# Designing a nanobody against a YlxR family protein

The target is a YlxR family protein from Actinomycetaceae.

Target sequence: MVRTCVGCSRRALRADLIRVVVSKDGVCTVDPTSAQPGRGAWIHPDPTCIETARKRRAFQRALSCEDDIDAHMWDQLGQVASSRAHSALVE

Starting nanobody, numbered sequentially along the chain: EVQLVESGGGLVQPGRSLTLSCAASGSLSDRYIYGWYRQAPGKQRELVAAINSDGTYYADSVKGRFTISRDNAKNSIYLQMNSLRPEDTALYYCARLDLYDLSKRYWGQGTQVTVSS

The two are predicted to dock like this:
């Protein structure tokens, strides 16, 4: 299953990406297990992709999130990305 | 395509130091995490240390003794190994993990480190 990273616009396997979902209230949250219902967007676990998405408001455009995404969401996204990279390193 | 070439291995006495070098054929990039792995006879290959733009990681068995560093101008990654022990004896590999495809790891051919009296 292939998805497009909202940070770099490159296609990637879903297993290599992190999902972010939007609630009915317009709140974007990280979906680390990719199991939450609703519309999602996908991003590489790469700090450059995450910062680009932040600066260019990629999740707001892709998911119609509220204009101000909570700092907690960005912190959680960074933590999930670091955990994914660490797991790949030790495997 | 980048190639990774390790050097600096050898036979050393316990308690001594050794520096491993890993030369990349192309520029180092923030897209990748660079690391050192080792494989001792009869054991599984294990991560020793890793470095990216945000920081460094060390296995518990080497913390305080080994230091990973990178030199972007020389396209090189280094492992400074101090206070070497016989259990550090292994084939040491330089590796590159692609953050855009976590299944891809590019390996060097390895350099042997032997710590013996």
């Amino acid at each position: 299953m292939v998805r497009t990273c909202v940070g770099c616009s490159r296609r990637a396997l879903r297993a290599d990406l992190i999902r972010v979902v939007v609630s009915k209230d317009g709140v974007c949250t990280v979906d680390p297990t990719s199991a939450q219902p609703g519309r999602g967007a996908w991003i590489h676990p790469d700090p450059t992709c995450i910062e680009t998405a932040r600066k260019r408001r990629a999740f707001q455009r892709a998911l119609s999130c509220e204009d101000d995404i909570d700092a907690h969401m960005w912190d959680q996204l960074g933590q999930v990305a670091s955990s994914r990279a660490h797991s790949a390193l030790v495997e | 395509e980048v190639q990774l070439v390790e050097s600096g291995g050898g036979l050393v006495q316990p308690g001594r130091s050794l520096t491993l070098s890993c030369a990349a054929s192309g520029s180092l990039s923030d897209r990748y995490i660079y690391g050192w792995y080792r494989q001792a006879p009869g054991k599984q290959r294990e991560l020793v240390a890793a470095i990216n733009s945000d920081g460094t990681y060390y296995a518990d068995s080497v913390k305080g003794r080994f230091t990973i560093s990178r030199d972007n101008a020389k396209n090189s990654i280094y492992l400074q190994m101090n206070s070497l022990r016989p259990e550090d004896t292994a084939l040491y590999y330089c590796a590159r993990l692609d953050l855009y495809d976590l299944s891809k790891r590019y390996w060097g051919q390895g350099t042997q480190v032997t710590v013996s009296s």

Every structure and outcome here is computed by a structure prediction model, and binding has not been measured.

## CDR3 and the target's C-terminal helix

The first design changes the binder's leucine 97 to isoleucine. Leu97, in CDR3, rests against the target's Ala88 and Leu89. Predicted binding is reduced, and the starting nanobody remains the current lead. The model finds no reliable placement for the variant, perhaps because a side chain branched next to the backbone fits poorly here.

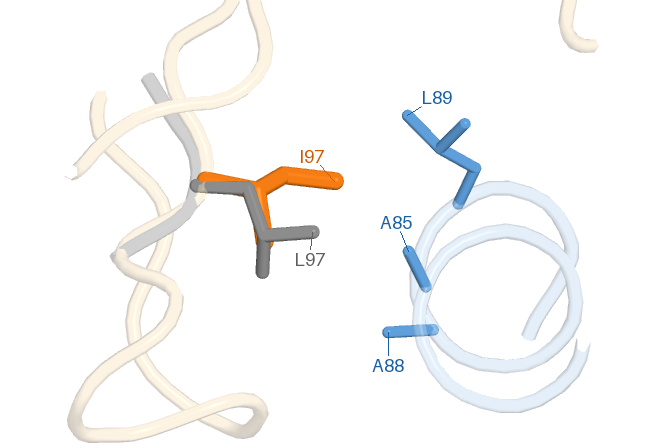
Leucine 97 (gray) to isoleucine (orange), with target residues Ala85, Ala88 and Leu89 in blue. Only one of the repeated predictions is pictured each time, with dashes for its possible hydrogen bonds; a bond that most other predictions lack is treated as absent in the text.

Next, arginine 105 is changed to lysine. This CDR3 arginine hydrogen-bonds to the target backbone at Ala88 and Leu89. The calculation strongly favors the mutation, and the design becomes the current lead. Lysine keeps the positive charge and the same backbone partners, so these contacts do not explain the gain.

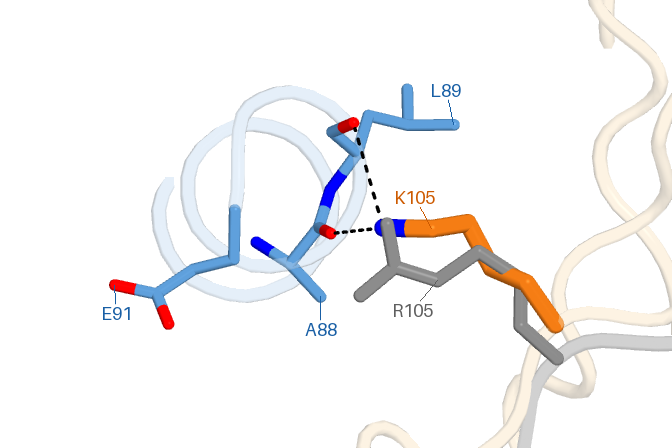
Arginine 105 to lysine, beside target Ala88, Leu89 and Glu91.

## The binder's loops around target Asp46 and Ala88

One design pairs aspartate 54 to serine, in CDR2, with leucine 99 to isoleucine, in CDR3. Asp54 grazes the target's Pro47, while Leu99 lies against its Asp46. The pair is strongly disfavored by the calculation and is dropped. No dependable complex emerges, and the effects of the two mutations cannot be separated.

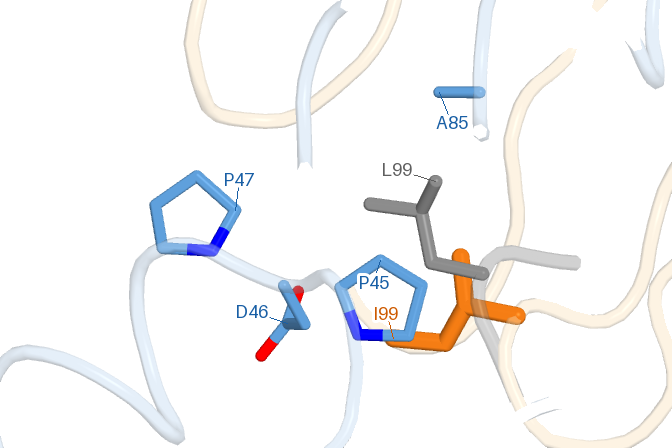
Leucine 99 to isoleucine, near target Pro45, Asp46 and Pro47.

Changing leucine 102 to tyrosine alters a CDR3 residue nestled against the target's Pro45, Arg84 and Ala88. By the model, this design is much less likely to bind than the current lead. Its placement is uncertain, but the aromatic ring may be too bulky for the space between the target's loop and helix.

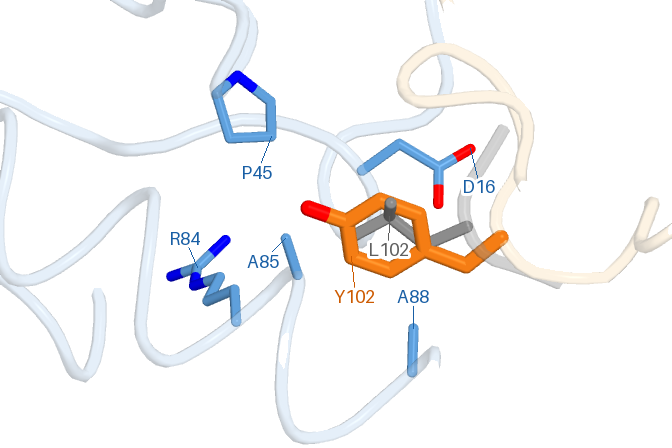
Leucine 102 to tyrosine, among target Pro45, Arg84 and Ala88.

Leucine 97 to valine shortens the side chain that meets the target's Ala88 and Leu89. Predicted binding is greatly reduced. Valine still touches Leu89 but no longer reaches Ala88. Together with the isoleucine result, this suggests that both the length and the branching of leucine matter.

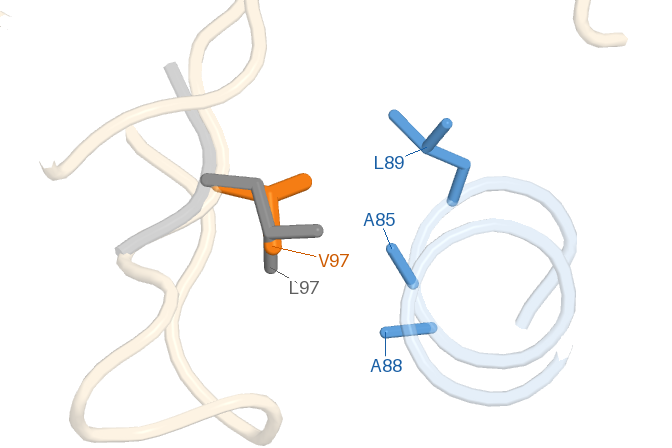
Leucine 97 to valine, facing target Ala85, Ala88 and Leu89.

The next design combines leucine 99 to methionine with lysine 105 to asparagine. The leucine contacts target Asp46, and the lysine bonds to the target backbone at Ala88 and Leu89. The calculation strongly disfavors the combination and gives no trustworthy structure. Short, neutral asparagine may be a poor substitute for lysine, although either mutation could be responsible.

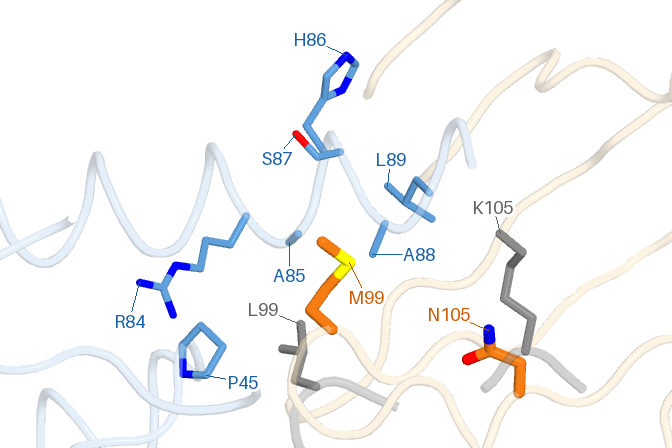
Leucine 99 to methionine and lysine 105 to asparagine, overlaid on the earlier pose near target Pro45, Ala88 and Leu89.

Arginine 31 to lysine, in CDR1, is tested with serine 53 to leucine, in CDR2. Arg31 sits near the target's similarly charged Arg10, and Ser53 brushes its Pro47. Predicted binding is reduced, so neither mutation is kept. Lys31 leaves the like charges close together, and Leu53 finds no lasting partner. Neither adds a useful contact, but the cause of the decline is unclear.

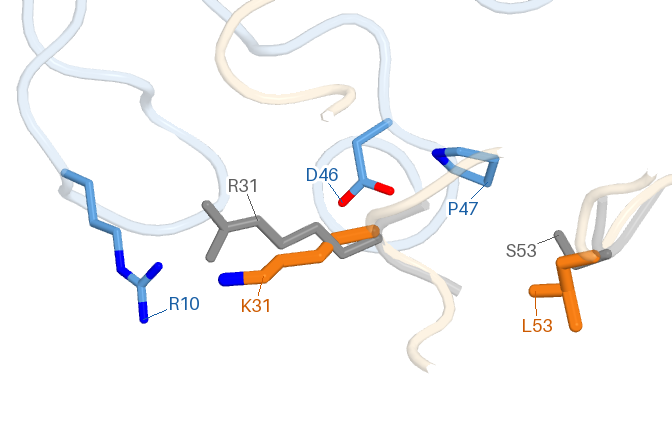
Arginine 31 to lysine and serine 53 to leucine, with target Arg10, Asp46 and Pro47.

Lysine 105 to tryptophan replaces the amine that bonds to the backbone of target Ala88 and Leu89. The model rates this design much less likely to bind and cannot place it with confidence. A rigid, uncharged ring probably cannot serve backbone carbonyls as a flexible, positive side chain does.

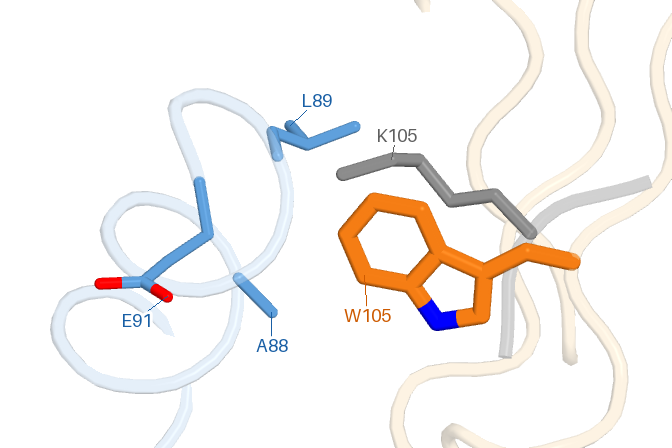
Lysine 105 to tryptophan, overlaid on the earlier pose beside target Ala88, Leu89 and Glu91.

Leucine 99 to glutamine puts a polar amide where a hydrocarbon leans on target Asp46. The mutation is strongly disfavored by the calculation, and the complex is poorly defined. Although glutamine could in principle hydrogen-bond to aspartate, this position seems to depend on leucine's nonpolar shape.

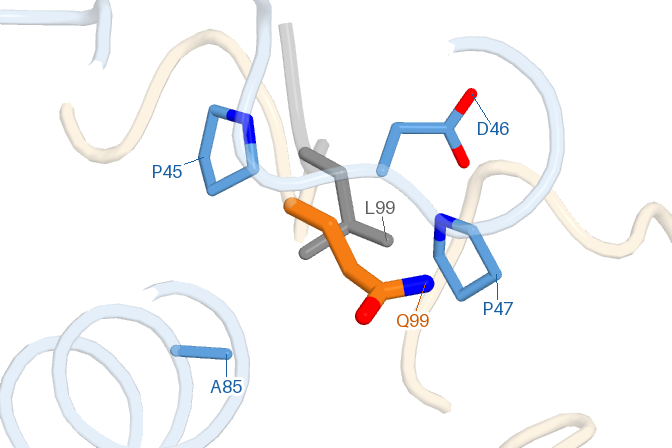
Leucine 99 to glutamine, overlaid on the earlier pose near target Pro45, Asp46 and Pro47.

Another CDR3 design joins tyrosine 100 to lysine with lysine 105 to tryptophan. Tyr100 spreads across the target's Cys8, Arg10, His44, Asp46 and Cys49, while Lys105 holds the target backbone at Ala88 and Leu89. Predicted binding falls sharply, and the current lead stands. No reliable structure results, and since Trp105 alone is already strongly disfavored, little can be learned about Lys100.

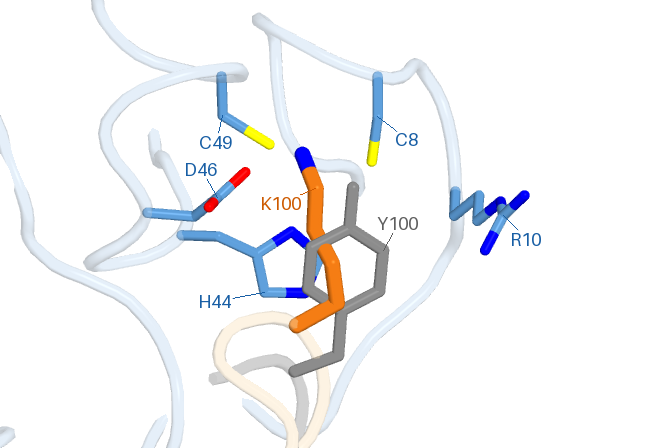
Tyrosine 100 to lysine, overlaid on the earlier pose among target Cys8, Arg10, His44, Asp46 and Cys49.

## The surfaces near target Asp16, His44 and His86

Tyrosine 57 to threonine, in CDR2, is combined with aspartate 101 to asparagine, in CDR3. Tyr57 rests on target His86, and Asp101 lies near another negative charge, target Asp16. Predicted binding is improved, and both mutations pass into the current lead. Each new residue only skims the same target neighbor. Relief of charge repulsion is a plausible reason, though this design does not isolate either mutation.

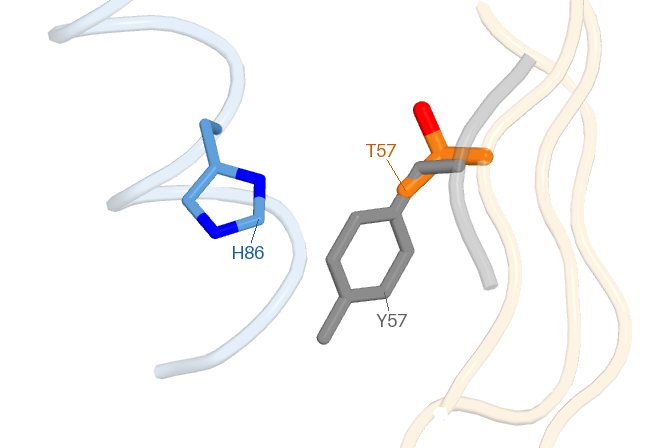
Tyrosine 57 to threonine, beside target His86.

Tyrosine 100 to alanine removes the ring that covers target Cys8, Arg10, His44, Asp46 and Cys49. The calculation disfavors this design relative to the current lead. Alanine reaches only His44, and the binder's Lys105 trades a salt bridge with target Glu91 for a hydrogen bond to that residue's backbone. Lost packing is the likely cost.

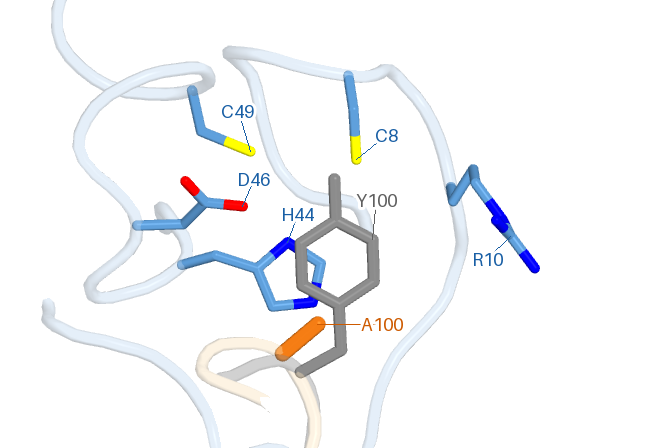
Tyrosine 100 to alanine, with target Cys8, Arg10, His44, Asp46 and Cys49.

The following design changes arginine 31 to threonine and leucine 99 to lysine. Arg31 is close to target Arg10, and Leu99 touches target Asp46. By the model, binding becomes much less likely. Thr31 makes no stable contact, and although Lys99 forms a salt bridge with Asp46, the binder's Tyr100 loses its hold on target Cys8 and Cys49. A new charge pair apparently need not compensate for disturbed packing nearby.

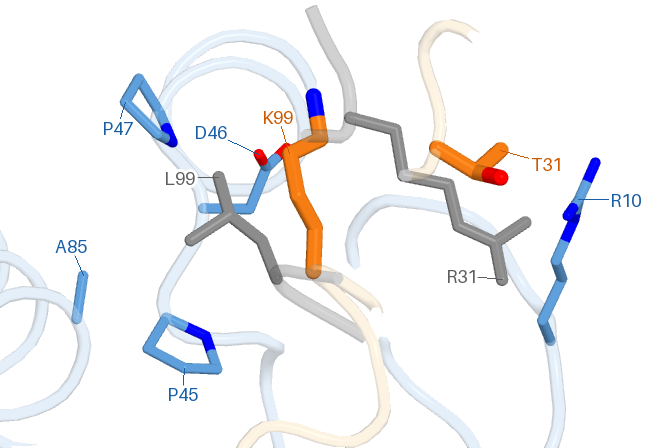
Leucine 99 to lysine and arginine 31 to threonine, near target Arg10 and Asp46.

Leucine 97 to methionine comes with tyrosine 100 to asparagine. Leu97 meets target Ala88 and Leu89, and Tyr100 covers the patch around target His44. Predicted binding is greatly reduced. Met97 keeps leucine's partners and adds target Ala85, whereas Asn100 lies only against His44 and hydrogen-bonds to target Asp46. The binder's Lys105 also loses its salt bridge with target Glu91. Losing the ring probably contributes, but methionine may carry its own cost.

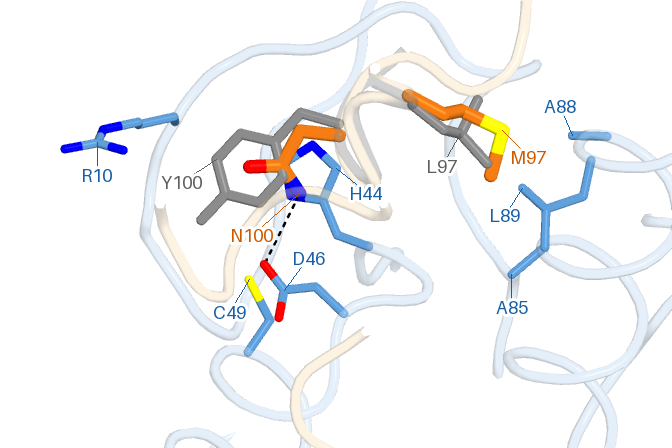
Tyrosine 100 to asparagine and leucine 97 to methionine, with target His44, Asp46, Ala85, Ala88 and Leu89.

Asparagine 101 to arginine lengthens a side chain that only just reaches target Asp16. The calculation favors this design, which becomes the current lead. Arg101 forms a salt bridge with Asp16, while the binder's Lys105 exchanges its salt bridge with target Glu91 for a backbone hydrogen bond. The progression from negative to neutral to positive at position 101 points to charge complementarity as the reason.

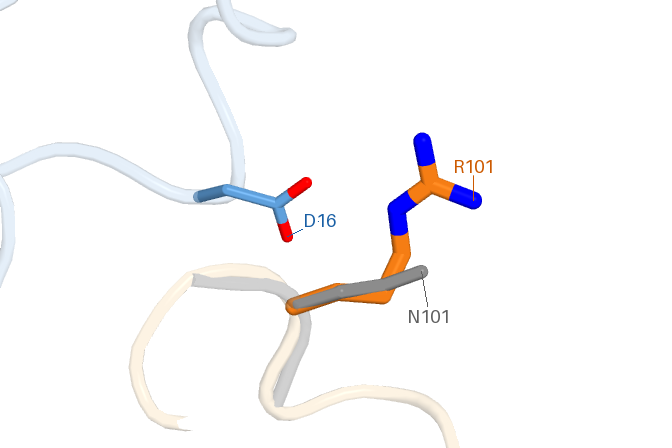
Asparagine 101 to arginine, opposite target Asp16.

Threonine 57 to tyrosine is then paired with tyrosine 100 to arginine. Thr57 has no persistent target contact, while Tyr100 spans the patch around target His44. Predicted binding is essentially unchanged, and the current lead is retained. Tyr57 regains target His86, and Arg100 lies along target Cys8, His44, Asp46 and Cys49, forming a salt bridge with Asp46. Elsewhere in the binder, Leu47 gains contact with target Leu89 as Lys105 loses it, and Leu102 parts from target Ala85. Arginine may replace much of the ring's packing, or the mutations may offset each other.

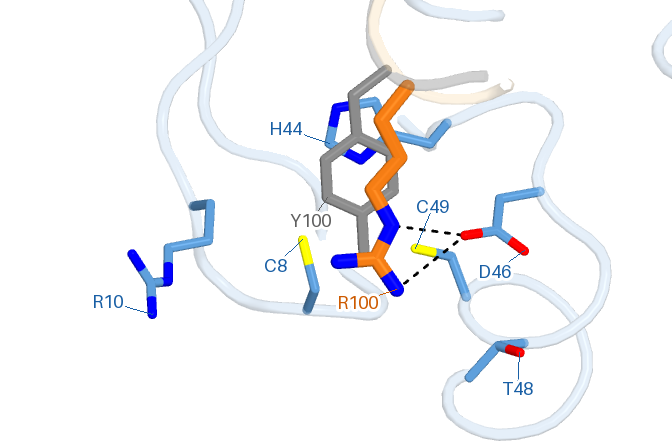
Tyrosine 100 to arginine, among target Cys8, His44, Asp46 and Cys49.

Leucine 102 to lysine introduces a charge where leucine touches target Pro45, Arg84, Ala85 and Ala88. The calculation strongly disfavors it and yields no convincing complex. With tyrosine also disfavored, this site appears to need a compact nonpolar side chain.

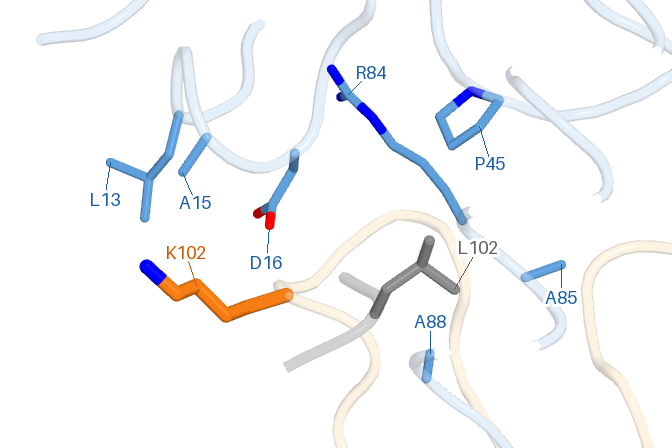
Leucine 102 to lysine, near target Pro45, Arg84, Ala85 and Ala88.

## The interface as a whole

The best design overall carries tyrosine 57 to threonine, aspartate 101 to arginine and arginine 105 to lysine. Its predicted binding is greatly improved over the start, and its interface is modeled with confidence.

Final sequence: EVQLVESGGGLVQPGRSLTLSCAASGSLSDRYIYGWYRQAPGKQRELVAAINSDGTTYADSVKGRFTISRDNAKNSIYLQMNSLRPEDTALYYCARLDLYRLSKKYWGQGTQVTVSS

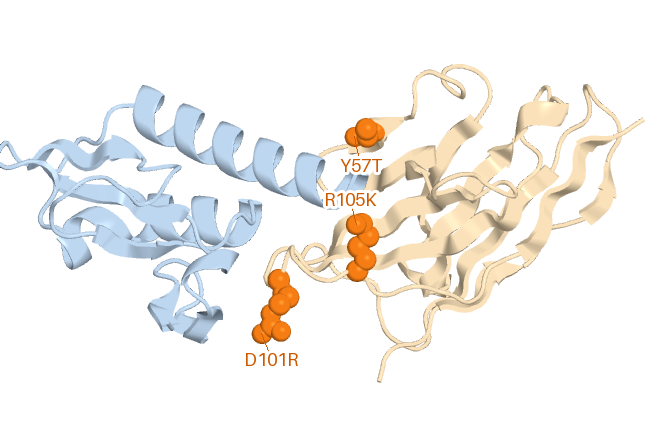
The final complex, with the target pale blue, the binder pale orange and the side chains that differ from the start as orange spheres.

The predictions favor a binder that grips the target's C-terminal helix and neighboring loops mainly through CDR3. The binder's Ile33, Tyr37, Ala50 and Leu97 surround target Leu89, although only Leu97 among them is tested here. Leucine is preferred at binder positions 97, 99 and 102. Position 100 appears to need a large side chain, such as tyrosine or possibly arginine, to cover the patch around target His44. Positive charge is favored as arginine at 101, facing target Asp16, and specifically as lysine at 105, against the backbone at the helix end.

The model argues against replacing the leucines, even with similar residues, and against shrinking position 100 or placing tryptophan at 105. A negative charge opposite target Asp16 is probably best avoided, as is any salt bridge gained at the expense of close packing.